# Substitutions in a minibinder against the ribose operon repressor

The target is the ribose operon repressor from Enterobacteriaceae.

Target sequence: MMDWAPFDGDSDLIQDNSLLGGDLATQYLIDKGHTRIACITGPLDKTPARLRLEGYRAAMKRAGLNIPDGYEVTGDFEFNGGFDAMRQLLSHPLRPQAVFTGNDAMAVGVYQALYQAELQVPQDIAVIGYDDIELASFMTPPLTTIHQPKVNWGSWRLMYSSIG

Starting binder sequence: GFDEEEIEEDMEEAMEEALEHGSPQFFIFLFFKIAKKHFGIDMENFSELRRTRHYRRFMRIFRRYFRRFRRRLRRRRQ

Modelled complex:
Amino acid sequence: MMDWAPFDGDSDLIQDNSLLGGDLATQYLIDKGHTRIACITGPLDKTPARLRLEGYRAAMKRAGLNIPDGYEVTGDFEFNGGFDAMRQLLSHPLRPQAVFTGNDAMAVGVYQALYQAELQVPQDIAVIGYDDIELASFMTPPLTTIHQPKVNWGSWRLMYSSIG
Amino acid sequence: GFDEEEIEEDMEEAMEEALEHGSPQFFIFLFFKIAKKHFGIDMENFSELRRTRHYRRFMRIFRRYFRRFRRRLRRRRQ
């Protein structure tokens, strides 16, 4: 089942928010001084997942930062996809300093993978999510995440947590 | 629709299972499964739960059990 609406003439103004959100999330990590930044995406057959990845790529390119092979890992917007993707990133010979996950649900899986590896957020790996679900504030430490406004393009914000 | 006693029973079971893993994140994962069971909402669509008329009651139950979980987790680590 699709979790996103297909493009339809009157609704197309809202769909570019995911690009800006992915860019903002990644720029935040860049502004904290991270250079090795990985991205765990949602399923790439879904437009929001593709746009958030493109936002990440845009921010990295603008900063002049390379994206090593294996730093873009496709997840599924769910716990298991985030968990498995983070384990894959932890096996990479060049460990990322920070990870942008394409939604908060995958970030829960990321936190579990880091917990099992005895790594701490943000000291060992910083994590930023997307959606600003209420549960992000209950994670240990609380998850920094992007709040995407539904009706106001100028109301983007970060929910502050462990990054800083 | 909203069966508070069944939801609380599910929360108690989730808390006990999460204590075996020692992880708040795993309790949050199990909470998503409870939301799917009772409201048909997957993790990726969790924001839609906010639109249900039962959201505040459901989250109140979650917060109560999450606090119990954290207290018991601290005791096990001592």

All structures and effects on binding described here are computed, and none has been tested by experiment.

## 1. Ile28 to Val

Binder Ile28, in helix 2, nestles among target Val108, Leu135, Phe138 and Met139. If it became Val, would binding suffer?

Result: Yes, predicted binding suffers, so the starting design remains the template on which mutants are built. The mutant cannot be placed reliably on the target. Valine is probably too short to fill this hydrophobic patch.

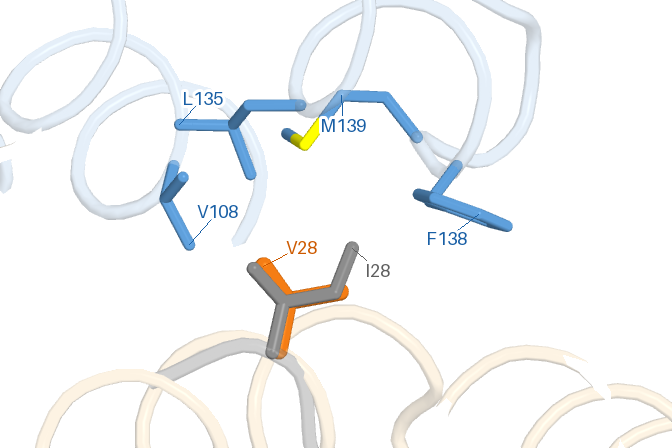
Ile28 to Val, with the old side chain gray, the new one orange, and target Val108, Leu135, Phe138 and Met139 blue. The close-ups each come from a single predicted structure, whose polar contacts are dashed; the discussion ignores those that don't recur across predictions.

## 2. Met43 to Arg, Phe62 to Val

Binder Met43, in a loop, touches target Glu78, Phe79 and Ala105, while Phe62, in helix 4, meets target Leu135 and Phe138. Should these substitutions leave binding intact, or change it?

Result: They change predicted binding, much for the worse, and are dropped. No dependable binding position emerges. Lost hydrophobic packing at either site could be responsible.

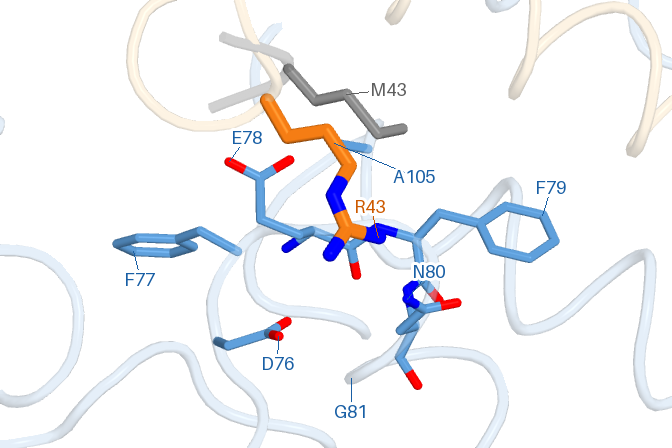
Met43 to Arg, overlaid on the template's pose, near target Glu78, Phe79 and Ala105.

## 3. Ser23 to Asn, Phe31 to Arg, Met59 to Leu

Binder loop residue Ser23 hydrogen-bonds to target Gln112 and touches Tyr115. Binder Phe31 (helix 2) and Met59 (helix 4) rest against target Leu135 and Glu134, respectively. What do these substitutions do to the strength of the complex?

Result: They greatly weaken the modeled complex, and the template stands. The mutant's placement is uncertain. Putting a charge beside target Leu135 may be costly, but no substitution is tested separately.

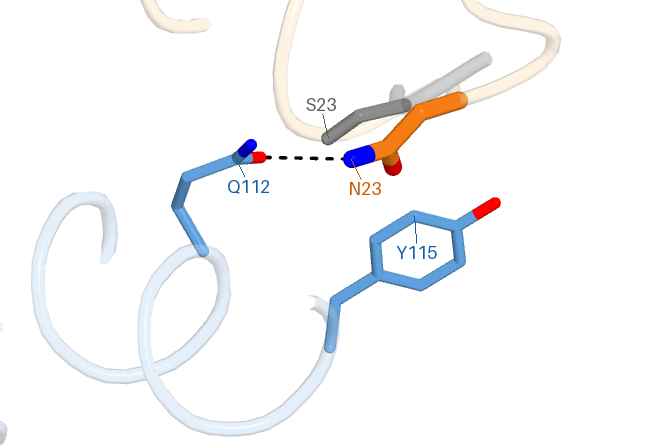
Ser23 to Asn, beside target Gln112 and Tyr115.

## 4. Gln25 to Val, Asn45 to His

Binder Gln25, in helix 2, lies against target Tyr111 and Gln112; binder loop residue Asn45 has no lasting contact. Is binding preserved, improved or reduced in this mutant?

Result: Predicted binding is reduced, and neither substitution is kept. Without a trustworthy model of the complex, the loss of Gln25's packing is only a plausible cause.

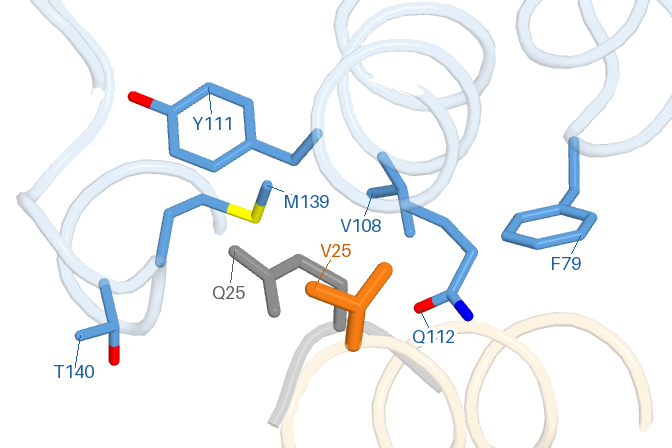
Gln25 to Val, near target Tyr111, Gln112 and Thr140.

## 5. Phe29 to Gln, Phe62 to Asn

Binder Phe29, in helix 2, meets target Phe79, and binder Phe62 covers target Leu135 and Phe138. If both became polar, would binding suffer?

Result: Yes, predicted binding suffers badly, and the template is unchanged. The mutant finds no convincing position. Small amides probably replace aromatic packing poorly, though the two effects cannot be separated.

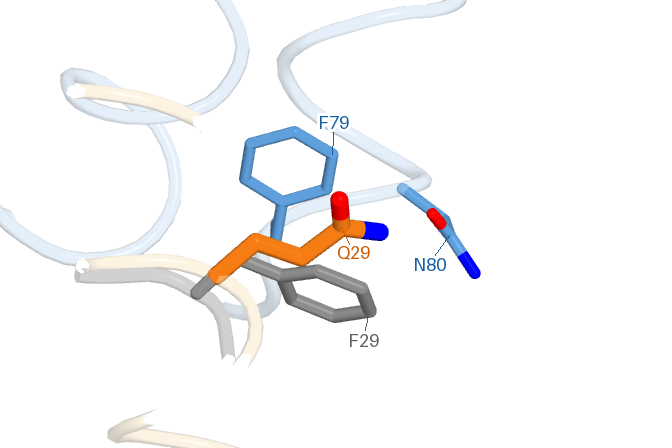
Phe29 to Gln, beside target Phe79 and Asn80.

## 6. Phe32 to Met

Binder Phe32, in helix 2, presses against target Ile133 and Leu135. Should Met here leave binding intact, or change it?

Result: It changes predicted binding, much for the better, and this mutant becomes the template. Met32 still touches target Leu135 but exchanges Ile133 for Ala105. A flexible hydrophobic chain probably fits this space better than a rigid ring.

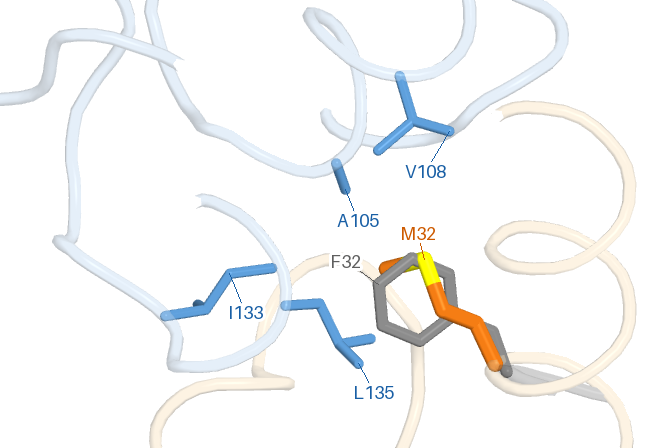
Phe32 to Met, among target Ala105, Val108, Ile133 and Leu135.

## 7. Met15 to Ile, Met43 to Gly, Met59 to Phe

Binder Met15, in helix 1, makes no regular contact. Binder Met43 now touches target Glu78 and Phe79, and Met59 touches target Glu134. What does replacing all three do to the complex?

Result: It strengthens the modeled complex, and all three substitutions enter the template. Gly43's backbone hydrogen-bonds to target Glu78 and Asn103, while neighboring binder Glu44 gains packing against target Lys46. Phe59 reaches target Leu135 and Phe138 as well as Glu134, and Ile15 stays out of steady contact. A more pliable loop and wider hydrophobic coverage may both help.

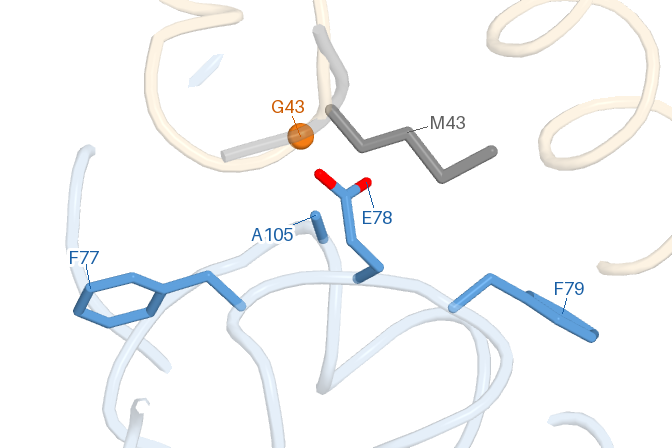
Met43 to Gly, near target Phe77, Glu78, Phe79 and Ala105.

## 8. Arg50 to Glu, Arg77 to Asn

In this template, binder Arg50 (helix 3) has no persistent contact, and Arg77 (helix 4) grazes target Tyr115. Is binding preserved, improved or reduced after these substitutions?

Result: Predicted binding is improved, and both carry forward. Glu50 lies against target Ile133 and hydrogen-bonds to the backbone of Glu134, while Asn77 has no stable partner. Binder Asp42 and Glu44 gain contacts with target Glu78 despite their like charges, and Gly43 loses its bond to target Asn103. Glu50's new bond may explain the gain, although it is not isolated.

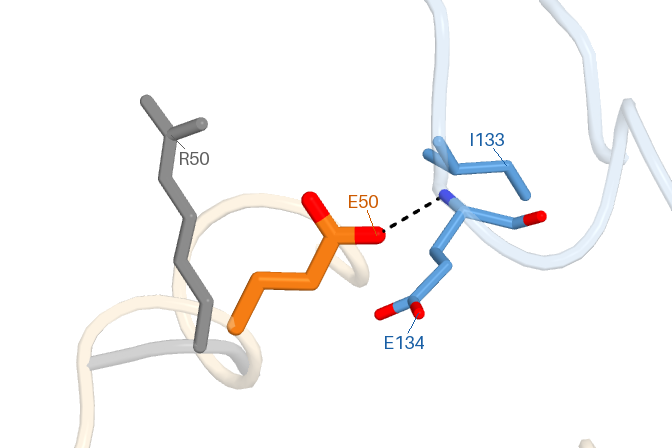
Arg50 to Glu, beside target Ile133 and Glu134.

## 9. Ser23 to Trp, Phe59 to Arg, Arg70 to Leu

Binder Ser23 engages target Gln112 and Tyr115. In binder helix 4, Phe59 spans target Glu134, Leu135 and Phe138, and Arg70 brushes target Thr140. If all three changed, would binding suffer?

Result: Yes, predicted binding falls sharply, and the mutant is discarded. Trp23 packs widely but loses the hydrogen bond to target Gln112. Arg59 forms a salt bridge with target Glu134 but leaves Leu135 and Phe138, and Leu70 makes no lasting contact. The added contacts apparently cannot repay the lost ones.

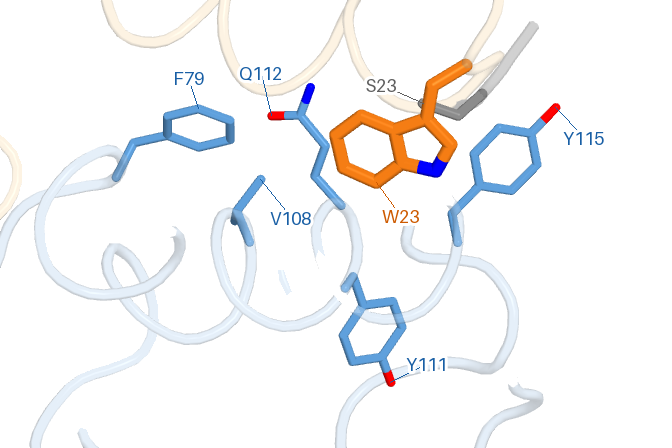
Ser23 to Trp, among target Phe79, Val108, Tyr111, Gln112 and Tyr115.

## 10. Phe66 to Ser

Binder Phe66, in helix 4, leans on target Phe138. Should Ser leave binding intact, or change it?

Result: It changes predicted binding for the worse, so Phe66 stays. Ser66 still touches target Phe138 but probably buries less of its ring. Contacts also shift elsewhere, with binder Ile28 losing target Met139.

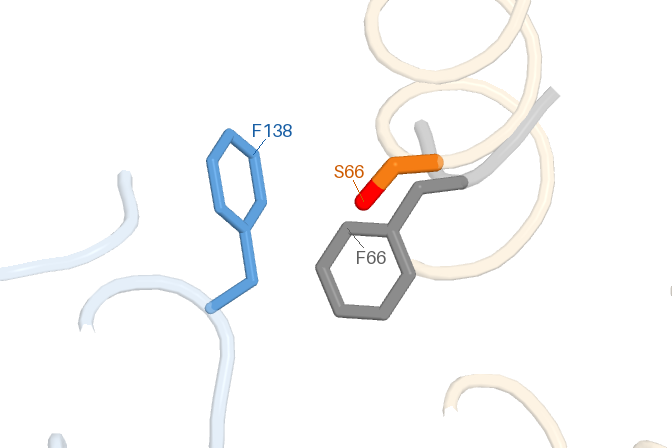
Phe66 to Ser, beside target Phe138.

## 11. Phe26 to Tyr

Binder Phe26, in helix 2, touches target Gln112. What does Tyr here do to the strength of the complex?

Result: Nothing notable is predicted, and the template stands. Tyr26 keeps target Gln112 and adds Phe79, while binder Gln25 gains contact with target Gln112 but loses a hydrogen bond to the backbone of Thr140. These changes may offset one another.

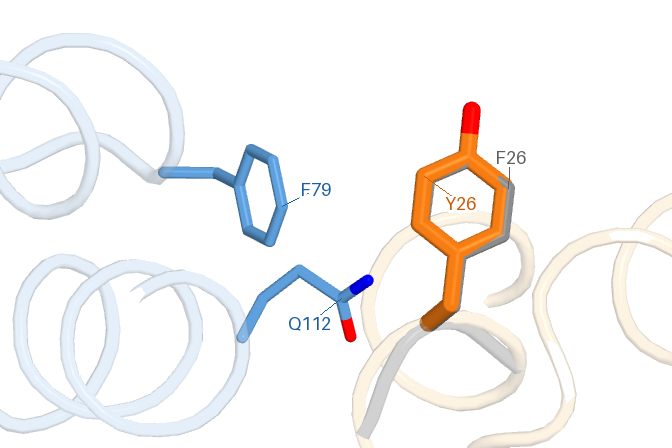
Phe26 to Tyr, beside target Phe79 and Gln112.

## 12. Arg76 to Ala

Binder Arg76, late in helix 4, has no consistent target partner. Is binding preserved, improved or reduced with Ala?

Result: Predicted binding is preserved, and the template keeps Arg76. Ala76 also lacks a partner, suggesting that this position contributes little.

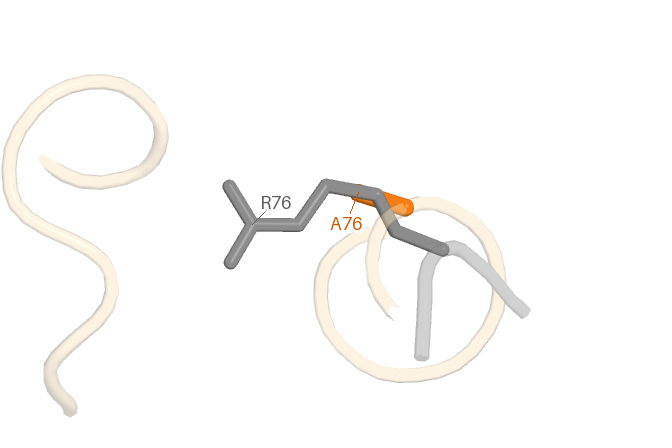
Arg76 to Ala, with no target residue near enough to show.

## 13. Phe26 to Tyr, Phe66 to Trp

Binder Phe26 contacts target Gln112, and Phe66 contacts target Phe138. If both aromatic side chains grew, would binding suffer?

Result: No, predicted binding holds steady, though neither substitution is adopted. Tyr26 again adds target Phe79, and Trp66 stays against target Phe138. Set beside the Ser66 mutant, this suggests that position 66 benefits from a ring but gains nothing from a larger one.

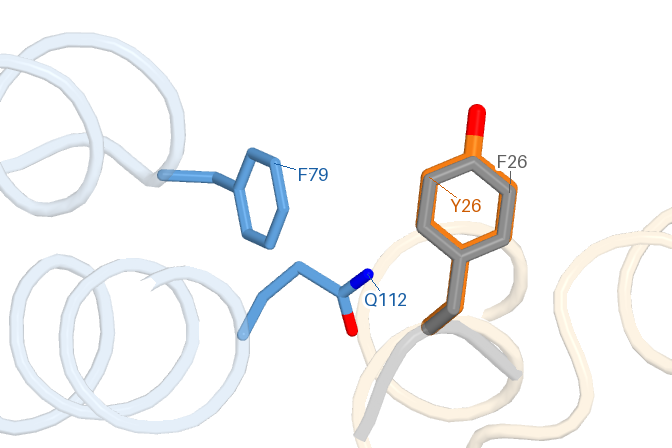
Phe26 to Tyr in this double mutant, near target Phe79 and Gln112.

## 14. His21 to Glu, Ala35 to Ile

Binder His21, in helix 1, just reaches target Tyr115, while binder Ala35, in helix 2, has no regular contact. Should these substitutions leave binding intact, or change it?

Result: They change predicted binding for the worse and are dropped. Glu21 hydrogen-bonds to target Gln112 and Gln116 and makes a backbone hydrogen bond with Tyr115, while Ile35 gains no steady partner. These contacts do not explain the decline.

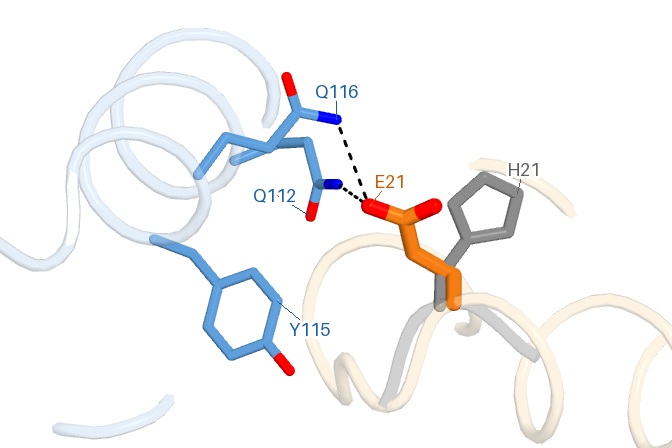
His21 to Glu, near target Gln112, Tyr115 and Gln116.

## 15. Phe26 to Tyr, Ala35 to Ile

Binder Phe26 rests on target Gln112, and binder Ala35 lacks a lasting contact. What does this pairing do to the complex?

Result: It weakens the modeled complex, so the template is retained. Tyr26 touches target Phe79 and Gln112, and Ile35 again has no steady partner. Because Tyr26 alone is neutral, Ile35 is the likely cause. Its branched bulk may disturb the binder's own packing.

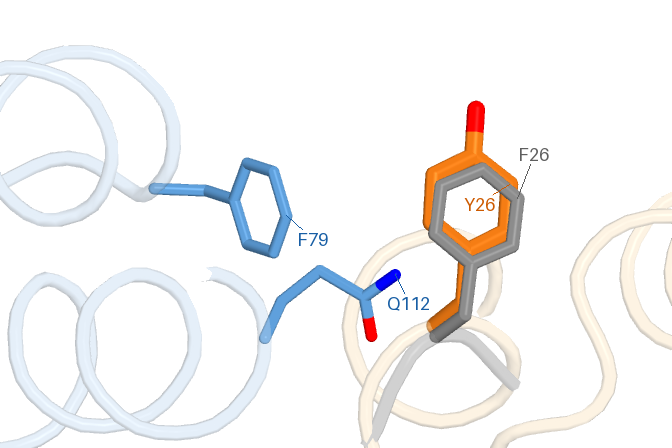
Phe26 to Tyr in this pairing, with target Phe79 and Gln112.

## 16. Arg63 to Val

Binder Arg63, in helix 4, forms a salt bridge with target Glu134 and touches Phe138. Is binding preserved, improved or reduced with Val?

Result: Predicted binding is preserved, and Arg63 stays. Val63 still touches target Phe138, while binder Arg56 takes up a salt bridge with target Glu134, which probably compensates.

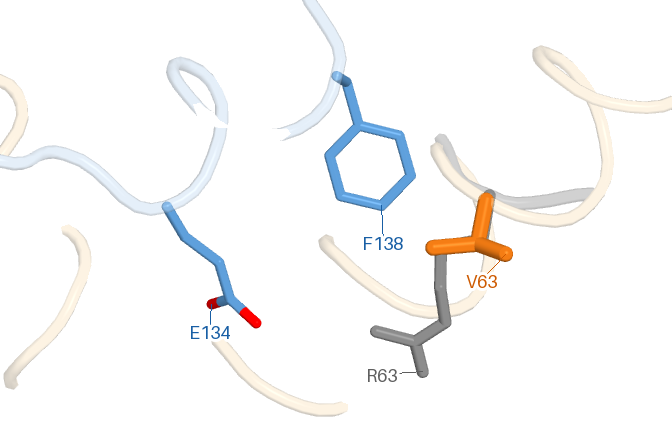
Arg63 to Val, beside target Glu134 and Phe138.

## The best design and what the target favors

Mutant 8 is the best overall, with far better predicted binding than the start. It carries Met15 to Ile, Phe32 to Met, Met43 to Gly, Arg50 to Glu, Met59 to Phe and Arg77 to Asn.

Final binder sequence: GFDEEEIEEDMEEAIEEALEHGSPQFFIFLFMKIAKKHFGIDGENFSELERTRHYRRFFRIFRRYFRRFRRRLRRRNQ

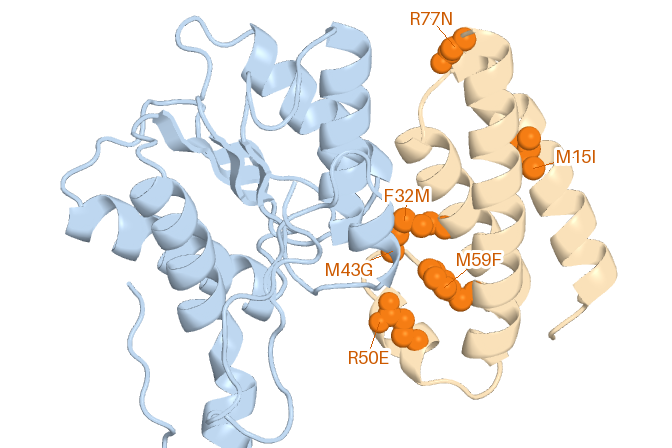
The final complex, with the target pale blue, the binder pale orange and the side chains that differ from the start as orange spheres.

The predictions favor well-fitted hydrophobic coverage around target Leu135 and Phe138. Single substitutions support Ile over Val at binder position 28, Met over Phe at 32, and Phe over Ser at 66. Combined substitutions suggest, less firmly, keeping Phe at 31, 59 and 62, and at 29 against target Phe79.

Around this core, the favored design makes hydrogen bonds through binder Ser23, Gln25, Glu50 and the backbone of Gly43, although none is tested alone. Binder positions 26, 63 and 76 tolerate the replacements tried. The predictions argue against small or polar side chains in the hydrophobic core, charges beside target Leu135, and Ile at binder position 35. Extra contacts at the rim do not by themselves improve predicted binding.